# Designing an antibody against a pentapeptide repeat protein

The target is a pentapeptide repeat-containing protein from Microvirga sp. KLBC 81.

Target sequence: MGAGLSSANLTYADLREANLLSAKLDSADLSNADLRDATLTGASLDNATLTGAFVSAFSRQGWNGPPPGWEVYNDQGRARLRRSDAPPSSPTPQ

Starting antibody Fv, with each chain numbered sequentially: VH: QVQLVESGGGVVQPGRSLRLSCAASGFTVSDYTLHWVRQAPGKGLEWVAIISYLYGLTYYADSVKGRFTISRDNSKNTLHLQMNSLRAEDTAIYYCARAGGLDPKKYGYETMDVWGQGTTVTVSS VL: QSVLTQPPSVSEAPRQRVTISCSGSSSKLERYIVNWYQQFPGKAPKLLIYYNDERPSGVSDRFSGSKSGTSASLAISGLQSEDEAYYYCAAGDGYELYWVFGGGTKLTVL

Structure prediction before any mutation:
């Protein structure tokens, strides 16, 4: 609640049912993190990476849906996040 | 009064198709997770398919994957099960069920709290 | 391979107590939520117990659920002839898009 986690590496973190109310998660790496039933109301996620993060398909409790630029996909019965309209990733860094 | 009523069952030959419908009253289908569950004669309950409240995600039992499709029609307040390439082992009573009418703090949103009375599908030559 | 095992049948005299077990693989059931359903012949299933031990409105307190480790139990006290039915456990972890049912237990009230 109000946690300062900007730029934190939270890859693969188990955050199920975590209280992240108003957390500062800007530029955090939440790739493959488990966010199911976490409270994310008021959290800031500017420039955060959410690729493959797990979200609930059953409850909006503490969750208002994917941030702009992200969409849910079905991974064999699990709701996960991916970039909604990004082109296929380039193998050549710019 | 919350109610689910299935229809569309019948007797069909193997390899044919059937489409089941489940009419909901007393609640809006898009506000709930919905399931199909079947019961073969003299056997127990077998989960078949789900469509989730959020995002409309679907998942299927291995025994029906690739042959069955769950969907909902929000304008008609109905749930459907399209059953293709039917086999004798698909013979069962098919129930639709609503989940998520209970307290979400205790994972009630995943619990099948309302059931229809079922529609019978018989697949025989 | 998730399988929920229930005894095929149990029986007991009226006014006595009976328990119906539900067990699964050690790693899966431990974190799963267990529900119980009652089914009378020719009728649809009815939710009896959810979230391991919670009773929905309208379910008698003669029915109780419990869960410990990889095992869950439904207890029925003060048995009545009206309790004669099939009882199914069902398990899910609260996050995945599916449920697993036990094979069901026929309760006979002697």
């Amino acid at each position: 609640m109000g946690a300062g986690l900007s730029s934190a590496n939270l890859t693969y973190a188990d955050l199920r049912e975590a209280n992240l109310l108003s957390a500062k998660l800007d530029s955090a790496d939440l790739s493959n993190a488990d966010l199911r039933d976490a409270t994310l109301t008021g959290a800031s996620l500017d420039n955060a990476t959410l690729t493959g993060a797990f979200v609930s398909a059953f409850s909006r409790q503490g969750w208002n849906g994917p941030p702009p630029g992200w969409e849910v996909y079905n991974d064999q019965g699990r709701a996960r996040l991916r970039r909604s309209d990004a082109p296929p990733s380039s193998p050549t860094p710019q | 009064q919350v109610q689910l009523v299935e229809s569309g069952g019948g007797v069909v030959q193997p390899g044919r198709s059937l489409r089941l419908s489940c009419a909901a009253s007393g609640f809006t289908v898009s506000d709930y997770t919905l399931h199909w569950v079947r019961q073969a004669p003299g056997k127990g309950l077998e989960w078949v398919a789900i469509i989730s409240y959020l995002y409309g995600l679907t998942y299927y039992a291995d025994s029906v994957k690739g042959r069955f499709t769950i969907s909902r029609d929000n304008s008609k307040n109905t749930l459907h099960l399209q059953m293709n390439s039917l086999r004798a082992e698909d013979t069962a009573i098919y129930y639709c069920a609503r989940a998520g009418g209970l307290d979400p703090k205790k994972y009630g949103y995943e619990t099948m709290d309302v059931w229809g009375q079922g529609t019978t599908v018989t697949v025989s030559s | 391979q998730s399988v929920l095992t229930q005894p095929p049948s149990v029986s007991e005299a009226p006014r006595q107590r009976v328990t119906i077990s539900c067990s699964g693989s050690s790693s899966k059931l431990e974190r799963y939520i267990v529900n119980w359903y009652q089914q009378f012949p020719g009728k649809a299933p009815k939710l009896l117990i959810y979230y391991n031990d919670e009773r929905p409105s309208g379910v008698s307190d003669r029915f109780s659920g419990s869960k410990s480790g990889t095992s869950a139990s439904l207890a029925i006290s003060g048995l009545q002839s009206e309790d004669e039915a099939y009882y199914y456990c069902a398990a899910g972890d609260g996050y995945e898009l599916y449920w697993v049912f036990g094979g069901g237990t026929k309760l006979t009230v002697l």

Every structure and binding effect described here is predicted by computation, not measured.

## The H2 and L3 loops

The first design is H:Y55->K + H:Y107->Q (H: and L: mark the antibody's heavy and light chains; target residues have no prefix). H:Y55, in CDR-H2, rests against A57, P66 and V72 and hydrogen-bonds to W63, while H:Y107 has no consistent contact. The predicted effect is much weaker binding than at the start, and the complex cannot be modelled reliably. A charged lysine seems a poor substitute for a ring on this nonpolar patch, though either substitution could be responsible.

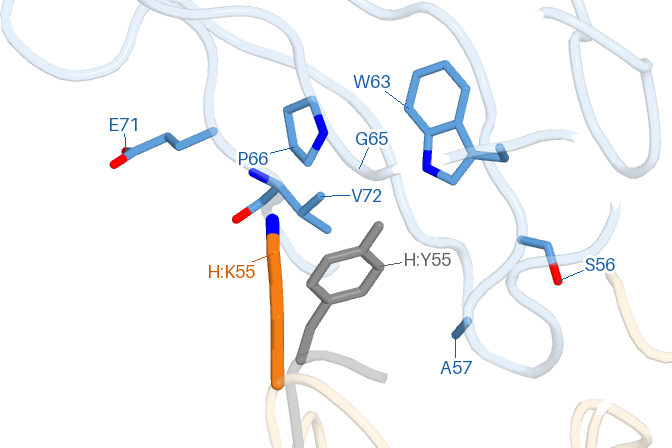
H:Y55->K overlaid on the earlier pose near A57, W63, P66 and V72, with the old side chain gray, the new one orange and target residues blue. Here and below, any dashes link polar atoms that lie close in one sampled model; the text goes by what most predictions agree on, which may be fewer bonds.

Next comes L:E96->F + L:L97->R, in CDR-L3. L:E96 only grazes F58, G77 and R78, whereas L:L97 sits against F58 and G77 and shares a backbone hydrogen bond with G77. Following these substitutions, the antibody is expected to bind far less tightly. Its position on the target becomes uncertain. Burying arginine's charge beside F58 could be costly, but the new phenylalanine may contribute too.

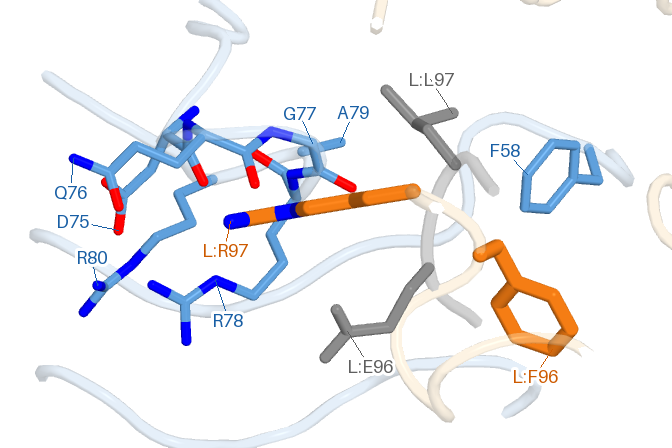
L:L97->R + L:E96->F overlaid on the earlier pose near F58, G77 and R78.

H:L54->Q + H:Y59->A alters two contacts in CDR-H2. H:L54 lies along A57, S59 and R60, its backbone hydrogen-bonded to that of A57, and H:Y59 covers Q76 and G77. The prediction suggests much poorer binding, with no dependable binding mode. Both substitutions give up nonpolar surface, one by turning polar and the other by shrinking, and their effects cannot be separated.

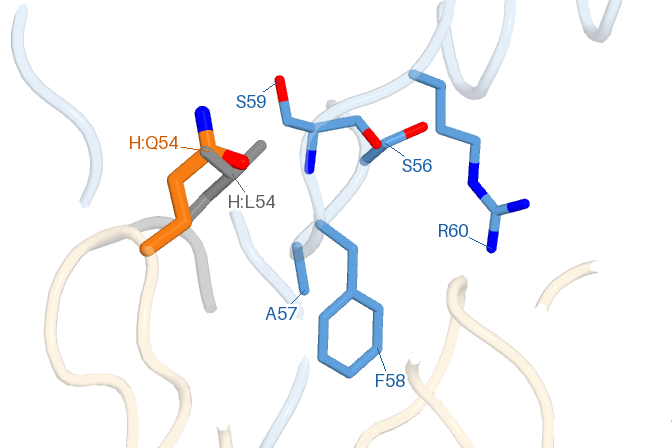
H:L54->Q beside target residues A57, F58, S59 and R60.

In H:I50->Y + L:Y95->N, the first position touches F58, and the second lies against R16 and R36 while hydrogen-bonding to E17. Predicted affinity is severely compromised, and no clear pose emerges. Tyrosine may crowd F58, or asparagine may be too short to span the charged patch. The starting antibody remains the best design so far.

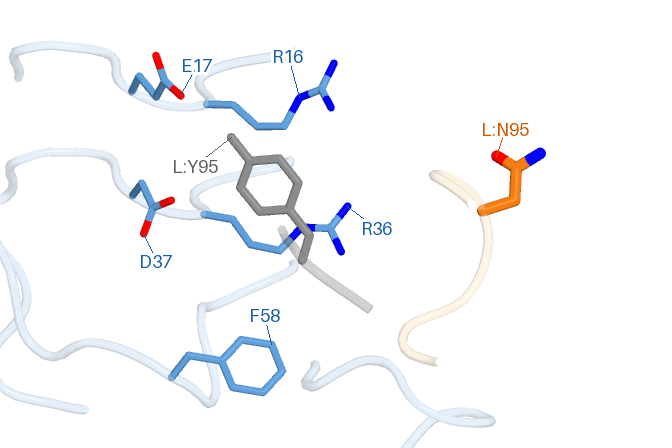
L:Y95->N overlaid on the earlier pose near R16, E17, R36 and D37.

## Around the target's F58

The next design is H:Y53->R + H:G56->S. H:Y53 leans on F58, and H:G56 makes no regular contact. With both substitutions in place, the target is predicted to be engaged better than before, making this the best design so far.

H:R53 hydrogen-bonds to the backbone of F58, while H:S56 stays clear of the target. H:L54 now reaches F58 too, and H:Y55 loses its bond to W63. The new hydrogen bond may outweigh the cost of putting a positive charge near R60, although this pair alone cannot show which substitution helps.

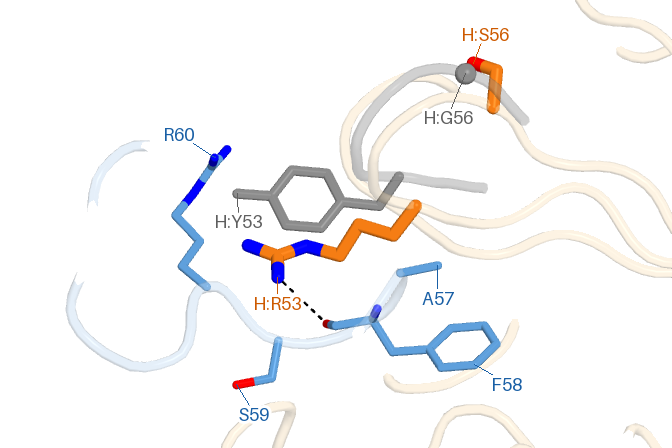
H:Y53->R + H:G56->S near target residues A57, F58, S59 and R60.

L:W99->R changes a CDR-L3 tryptophan that has no persistent contact with the target. The predicted effect is that binding gets stronger, and the arginine is carried forward. It only brushes F58, so the contacts do not explain the gain.

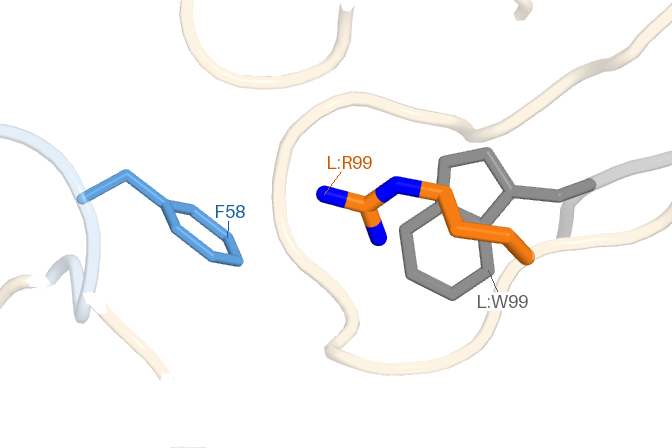
L:W99->R shown with the target's F58.

H:R53->Y restores the original tyrosine in place of the arginine that bonds to F58's backbone near R60. Following this substitution, the antibody is expected to bind less tightly than the best design so far, so H:R53 stays.

The tyrosine touches F58 and R60 and hydrogen-bonds to R60. H:Y55 regains its bond to W63, and L:E96 forms a salt bridge with R78. More contacts evidently need not mean a better prediction. This reversal isolates position H:53 and favors arginine there, possibly for its bond to the target backbone.

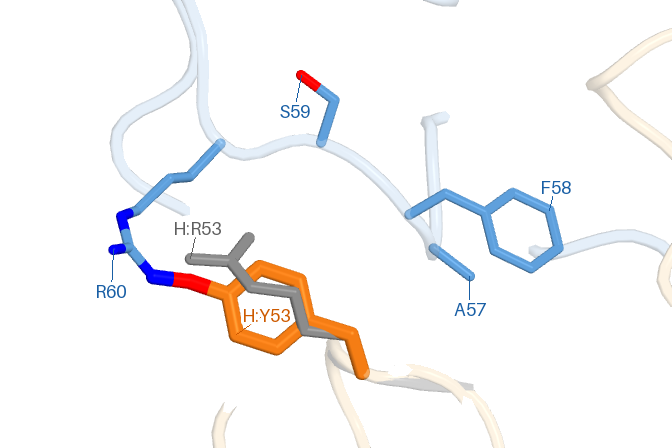
H:R53->Y beside target residues F58, S59 and R60.

## The stretch from V72 to A79

H:L57->F + H:K106->I + L:R31->N changes three loops. H:L57 nestles against V72, N74 and A79, while the other two residues have no stable contact in the best design so far. Modelling suggests far poorer binding and cannot place the antibody with confidence. Phenylalanine may be too bulky for the leucine's niche, but indirect effects of the other substitutions are also possible.

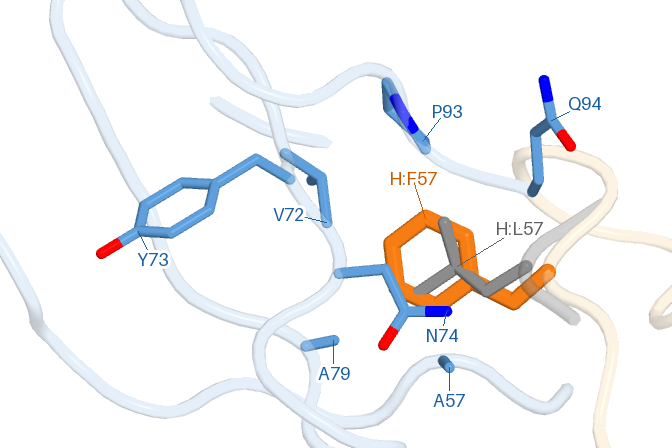
H:L57->F near target residues V72, Y73, N74 and A79.

Next is H:Y59->R + L:G94->F. H:Y59 lies over Q76 and G77, and L:G94 makes only glancing contact with F58. Predicted affinity drops sharply, and the binding mode is unresolved. Arginine may cover the target's loop less well than a flat ring, and replacing glycine may strain CDR-L3. This design does not distinguish the two.

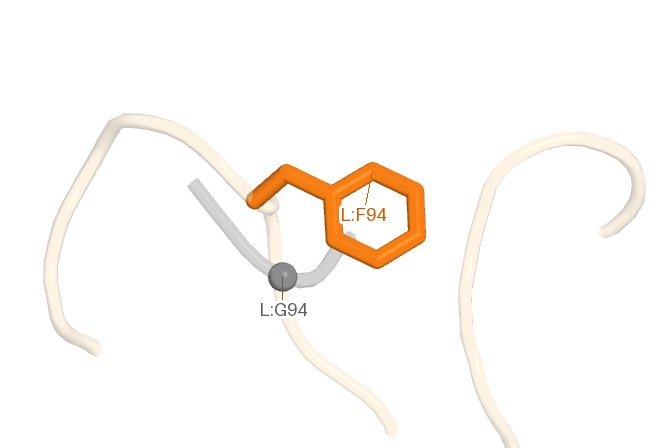
L:G94->F overlaid on the earlier pose, with no target residue close enough to be drawn.

In H:Y32->S + H:P104->N + L:L97->F, neither heavy-chain residue has a lasting contact, while L:L97 touches F58 and G77 and bonds to the backbone of G77. With these in place, the modelled antibody engages the target better than the best design so far, and all three are kept.

L:F97 preserves the leucine's contacts and adds A57. H:S32 and H:N104 remain off the target, but H:D31 gains a salt bridge with R60, and H:L57 loses touch with V72. The ring may fill the space beside F58 more fully, or the heavy-chain loops may settle differently. No one substitution can take the credit.

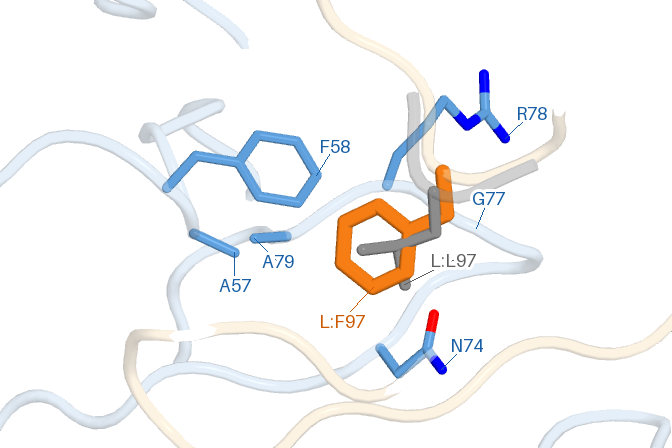
L:L97->F among target residues A57, F58, G77 and A79.

H:K105->Y + L:F97->W replaces a CDR-H3 lysine that now forms a salt bridge with E17, along with the ring that meets A57, F58 and G77. The expected effect is much weaker binding, without a trustworthy pose. Tyrosine cannot supply the lysine's charge, and tryptophan may overfill a space that accepts leucine and phenylalanine. Either could account for the loss.

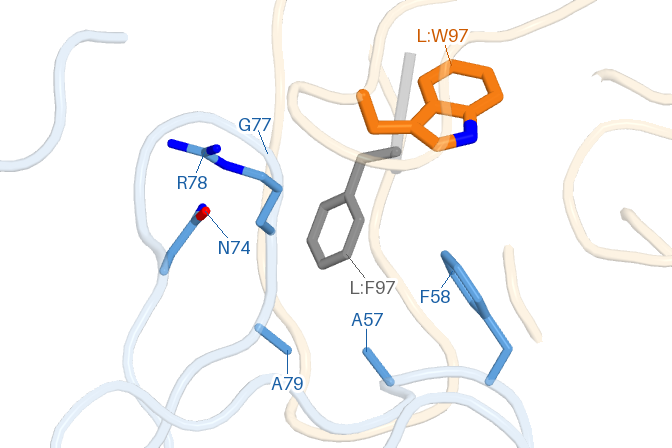
L:F97->W overlaid on the earlier pose near A57, F58, G77 and A79.

H:T58->R alters a CDR-H2 residue whose backbone hydrogen-bonds to N74. Following this single substitution, the antibody is expected to bind far less tightly, and its placement is uncertain. Arginine has the same backbone atoms, so the contact alone does not explain the result. Perhaps threonine's short, branched side chain helps hold that backbone in position.

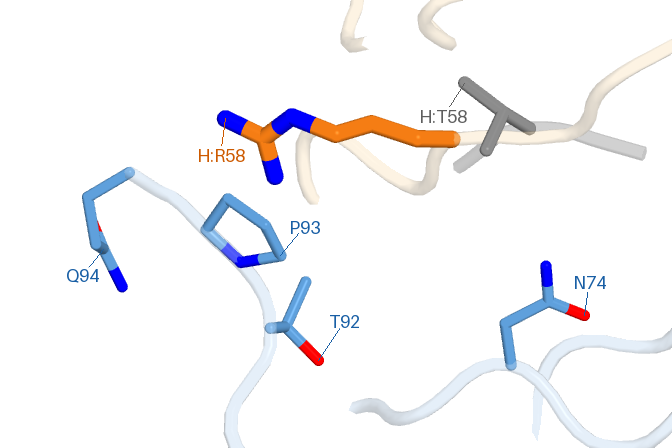
H:T58->R near target residues N74, T92, P93 and Q94.

## The F58 pocket and its flanks

H:T33->V swaps a hydroxyl for a methyl group on a CDR-H1 residue that touches F58. The prediction suggests poorer binding, so threonine stays. Valine still touches F58, and H:R53 gains a backbone hydrogen bond with A57, but H:Y109 loses its hydrogen bond to D37. Since the two side chains are nearly the same shape, the hydroxyl may help organize the surrounding loops.

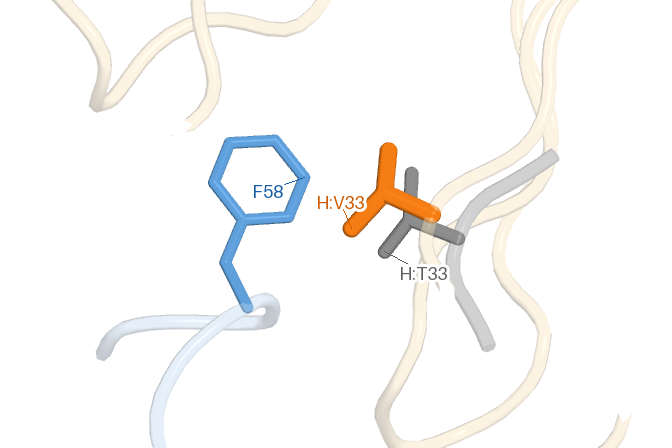
H:T33->V beside the target's F58.

H:Y55->R revisits the tyrosine resting on A57, P66 and V72, this time on its own. Predicted affinity is heavily compromised, and no reliable complex results. Together with the earlier design containing lysine here, this suggests that the nonpolar patch suits a ring better than a flexible, positively charged side chain.

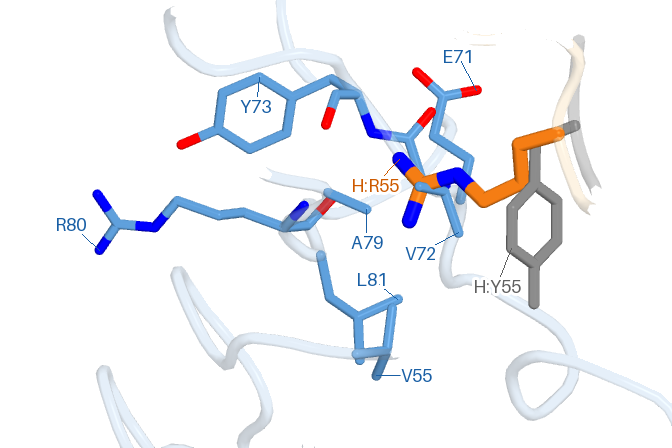
H:Y55->R overlaid on the earlier pose near V55, V72, A79 and L81.

H:D31->P + H:I50->L + L:Y95->T involves three contacts. H:D31 pairs with R60, H:I50 touches F58, and L:Y95 spreads across R16, R36 and D37 while hydrogen-bonding to E17. With these substitutions, the target is predicted to be engaged far worse than by the best design so far, and the pose is in doubt. Proline removes a charge, leucine reshapes the pocket and threonine has less reach. As in the earlier design changing both H:I50 and L:Y95, the individual costs are unknown.

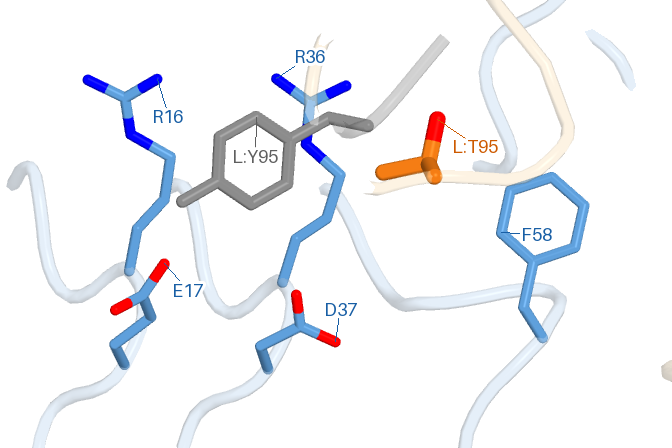
L:Y95->T overlaid on the earlier pose near R16, E17, R36 and D37.

Next is H:D31->Y + L:G94->Y + L:E96->Q. H:D31 makes the salt bridge with R60, L:G94 just skims D37, and L:E96 lies against R78. The computed effect is that binding gets much weaker.

H:Y31 has no consistent contact, and L:Q96 still touches R78. L:Y94 meets D37 and hydrogen-bonds to it, while H:Y109 loses its own bond to that residue. Removing two negative charges near target arginines is a plausible cause, though the ring replacing glycine may also disturb the fit.

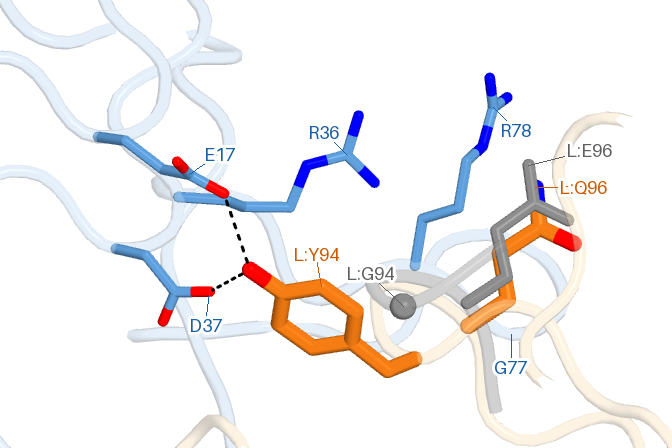
L:E96->Q + L:G94->Y near target residues R36, D37, G77 and R78.

H:Y59->R now appears alone, replacing the ring over Q76 and G77. Following this substitution, the antibody is expected to bind far less tightly, with no well-defined pose. Arginine here is therefore enough for a large predicted loss, without L:G94->F. Since the design containing alanine here also fares badly, this loop probably prefers a broad, flat partner.

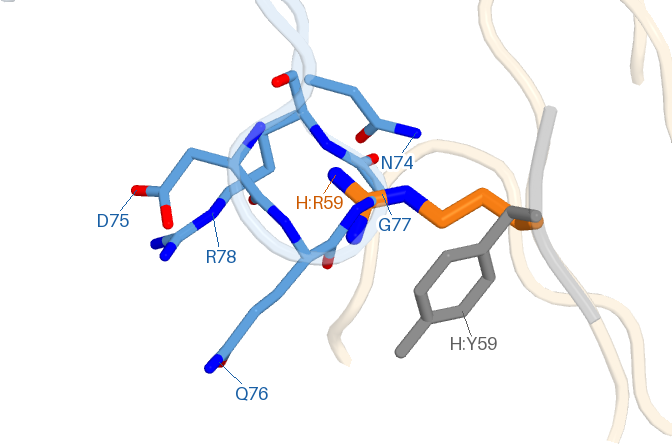
H:Y59->R overlaid on the earlier pose near N74, Q76, G77 and R78.

## The whole interface

The best design overall carries H:Y32->S + H:Y53->R + H:G56->S + H:P104->N + L:L97->F + L:W99->R. It is predicted to bind far better than the starting antibody, and its interface is modelled with confidence.

Final sequence: VH: QVQLVESGGGVVQPGRSLRLSCAASGFTVSDSTLHWVRQAPGKGLEWVAIISRLYSLTYYADSVKGRFTISRDNSKNTLHLQMNSLRAEDTAIYYCARAGGLDNKKYGYETMDVWGQGTTVTVSS VL: QSVLTQPPSVSEAPRQRVTISCSGSSSKLERYIVNWYQQFPGKAPKLLIYYNDERPSGVSDRFSGSKSGTSASLAISGLQSEDEAYYYCAAGDGYEFYRVFGGGTKLTVL

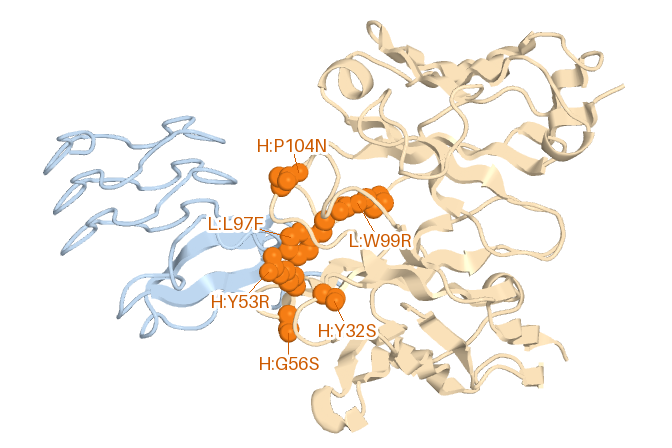
The final complex, with the target pale blue, the antibody pale orange and side chains that differ from the start as orange spheres.

The predictions favor a snug pocket around the target's F58, lined by H:T33, H:I50, H:S52, H:R53, H:L54, H:Y109 and L:F97. Single substitutions support threonine over valine at H:33, arginine over tyrosine at H:53, and arginine over tryptophan at nearby L:99. Phenylalanine fits at L:97, though it arrives with two other changes.

On the flanks, the predictions favor tyrosine at H:55 against A57, P66 and V72, and at H:59 over Q76 and G77. Three backbone hydrogen bonds accompany these contacts: H:L54 to A57, H:T58 to N74 and L:F97 to G77. At the charged rim, the best design pairs H:D31 with R60, H:K105 with E17 and H:Y109 with D37, and lays L:Y95 across R16 and R36.

The clearest thing to avoid is arginine at H:55, H:58 or H:59, each sufficient for a large predicted loss. On less direct evidence from combined substitutions, the predictions also favor keeping glycine at L:94, leucine at H:54 and H:57, tyrosine at L:95 and the rim's complementary charges, and avoiding arginine or tryptophan at L:97.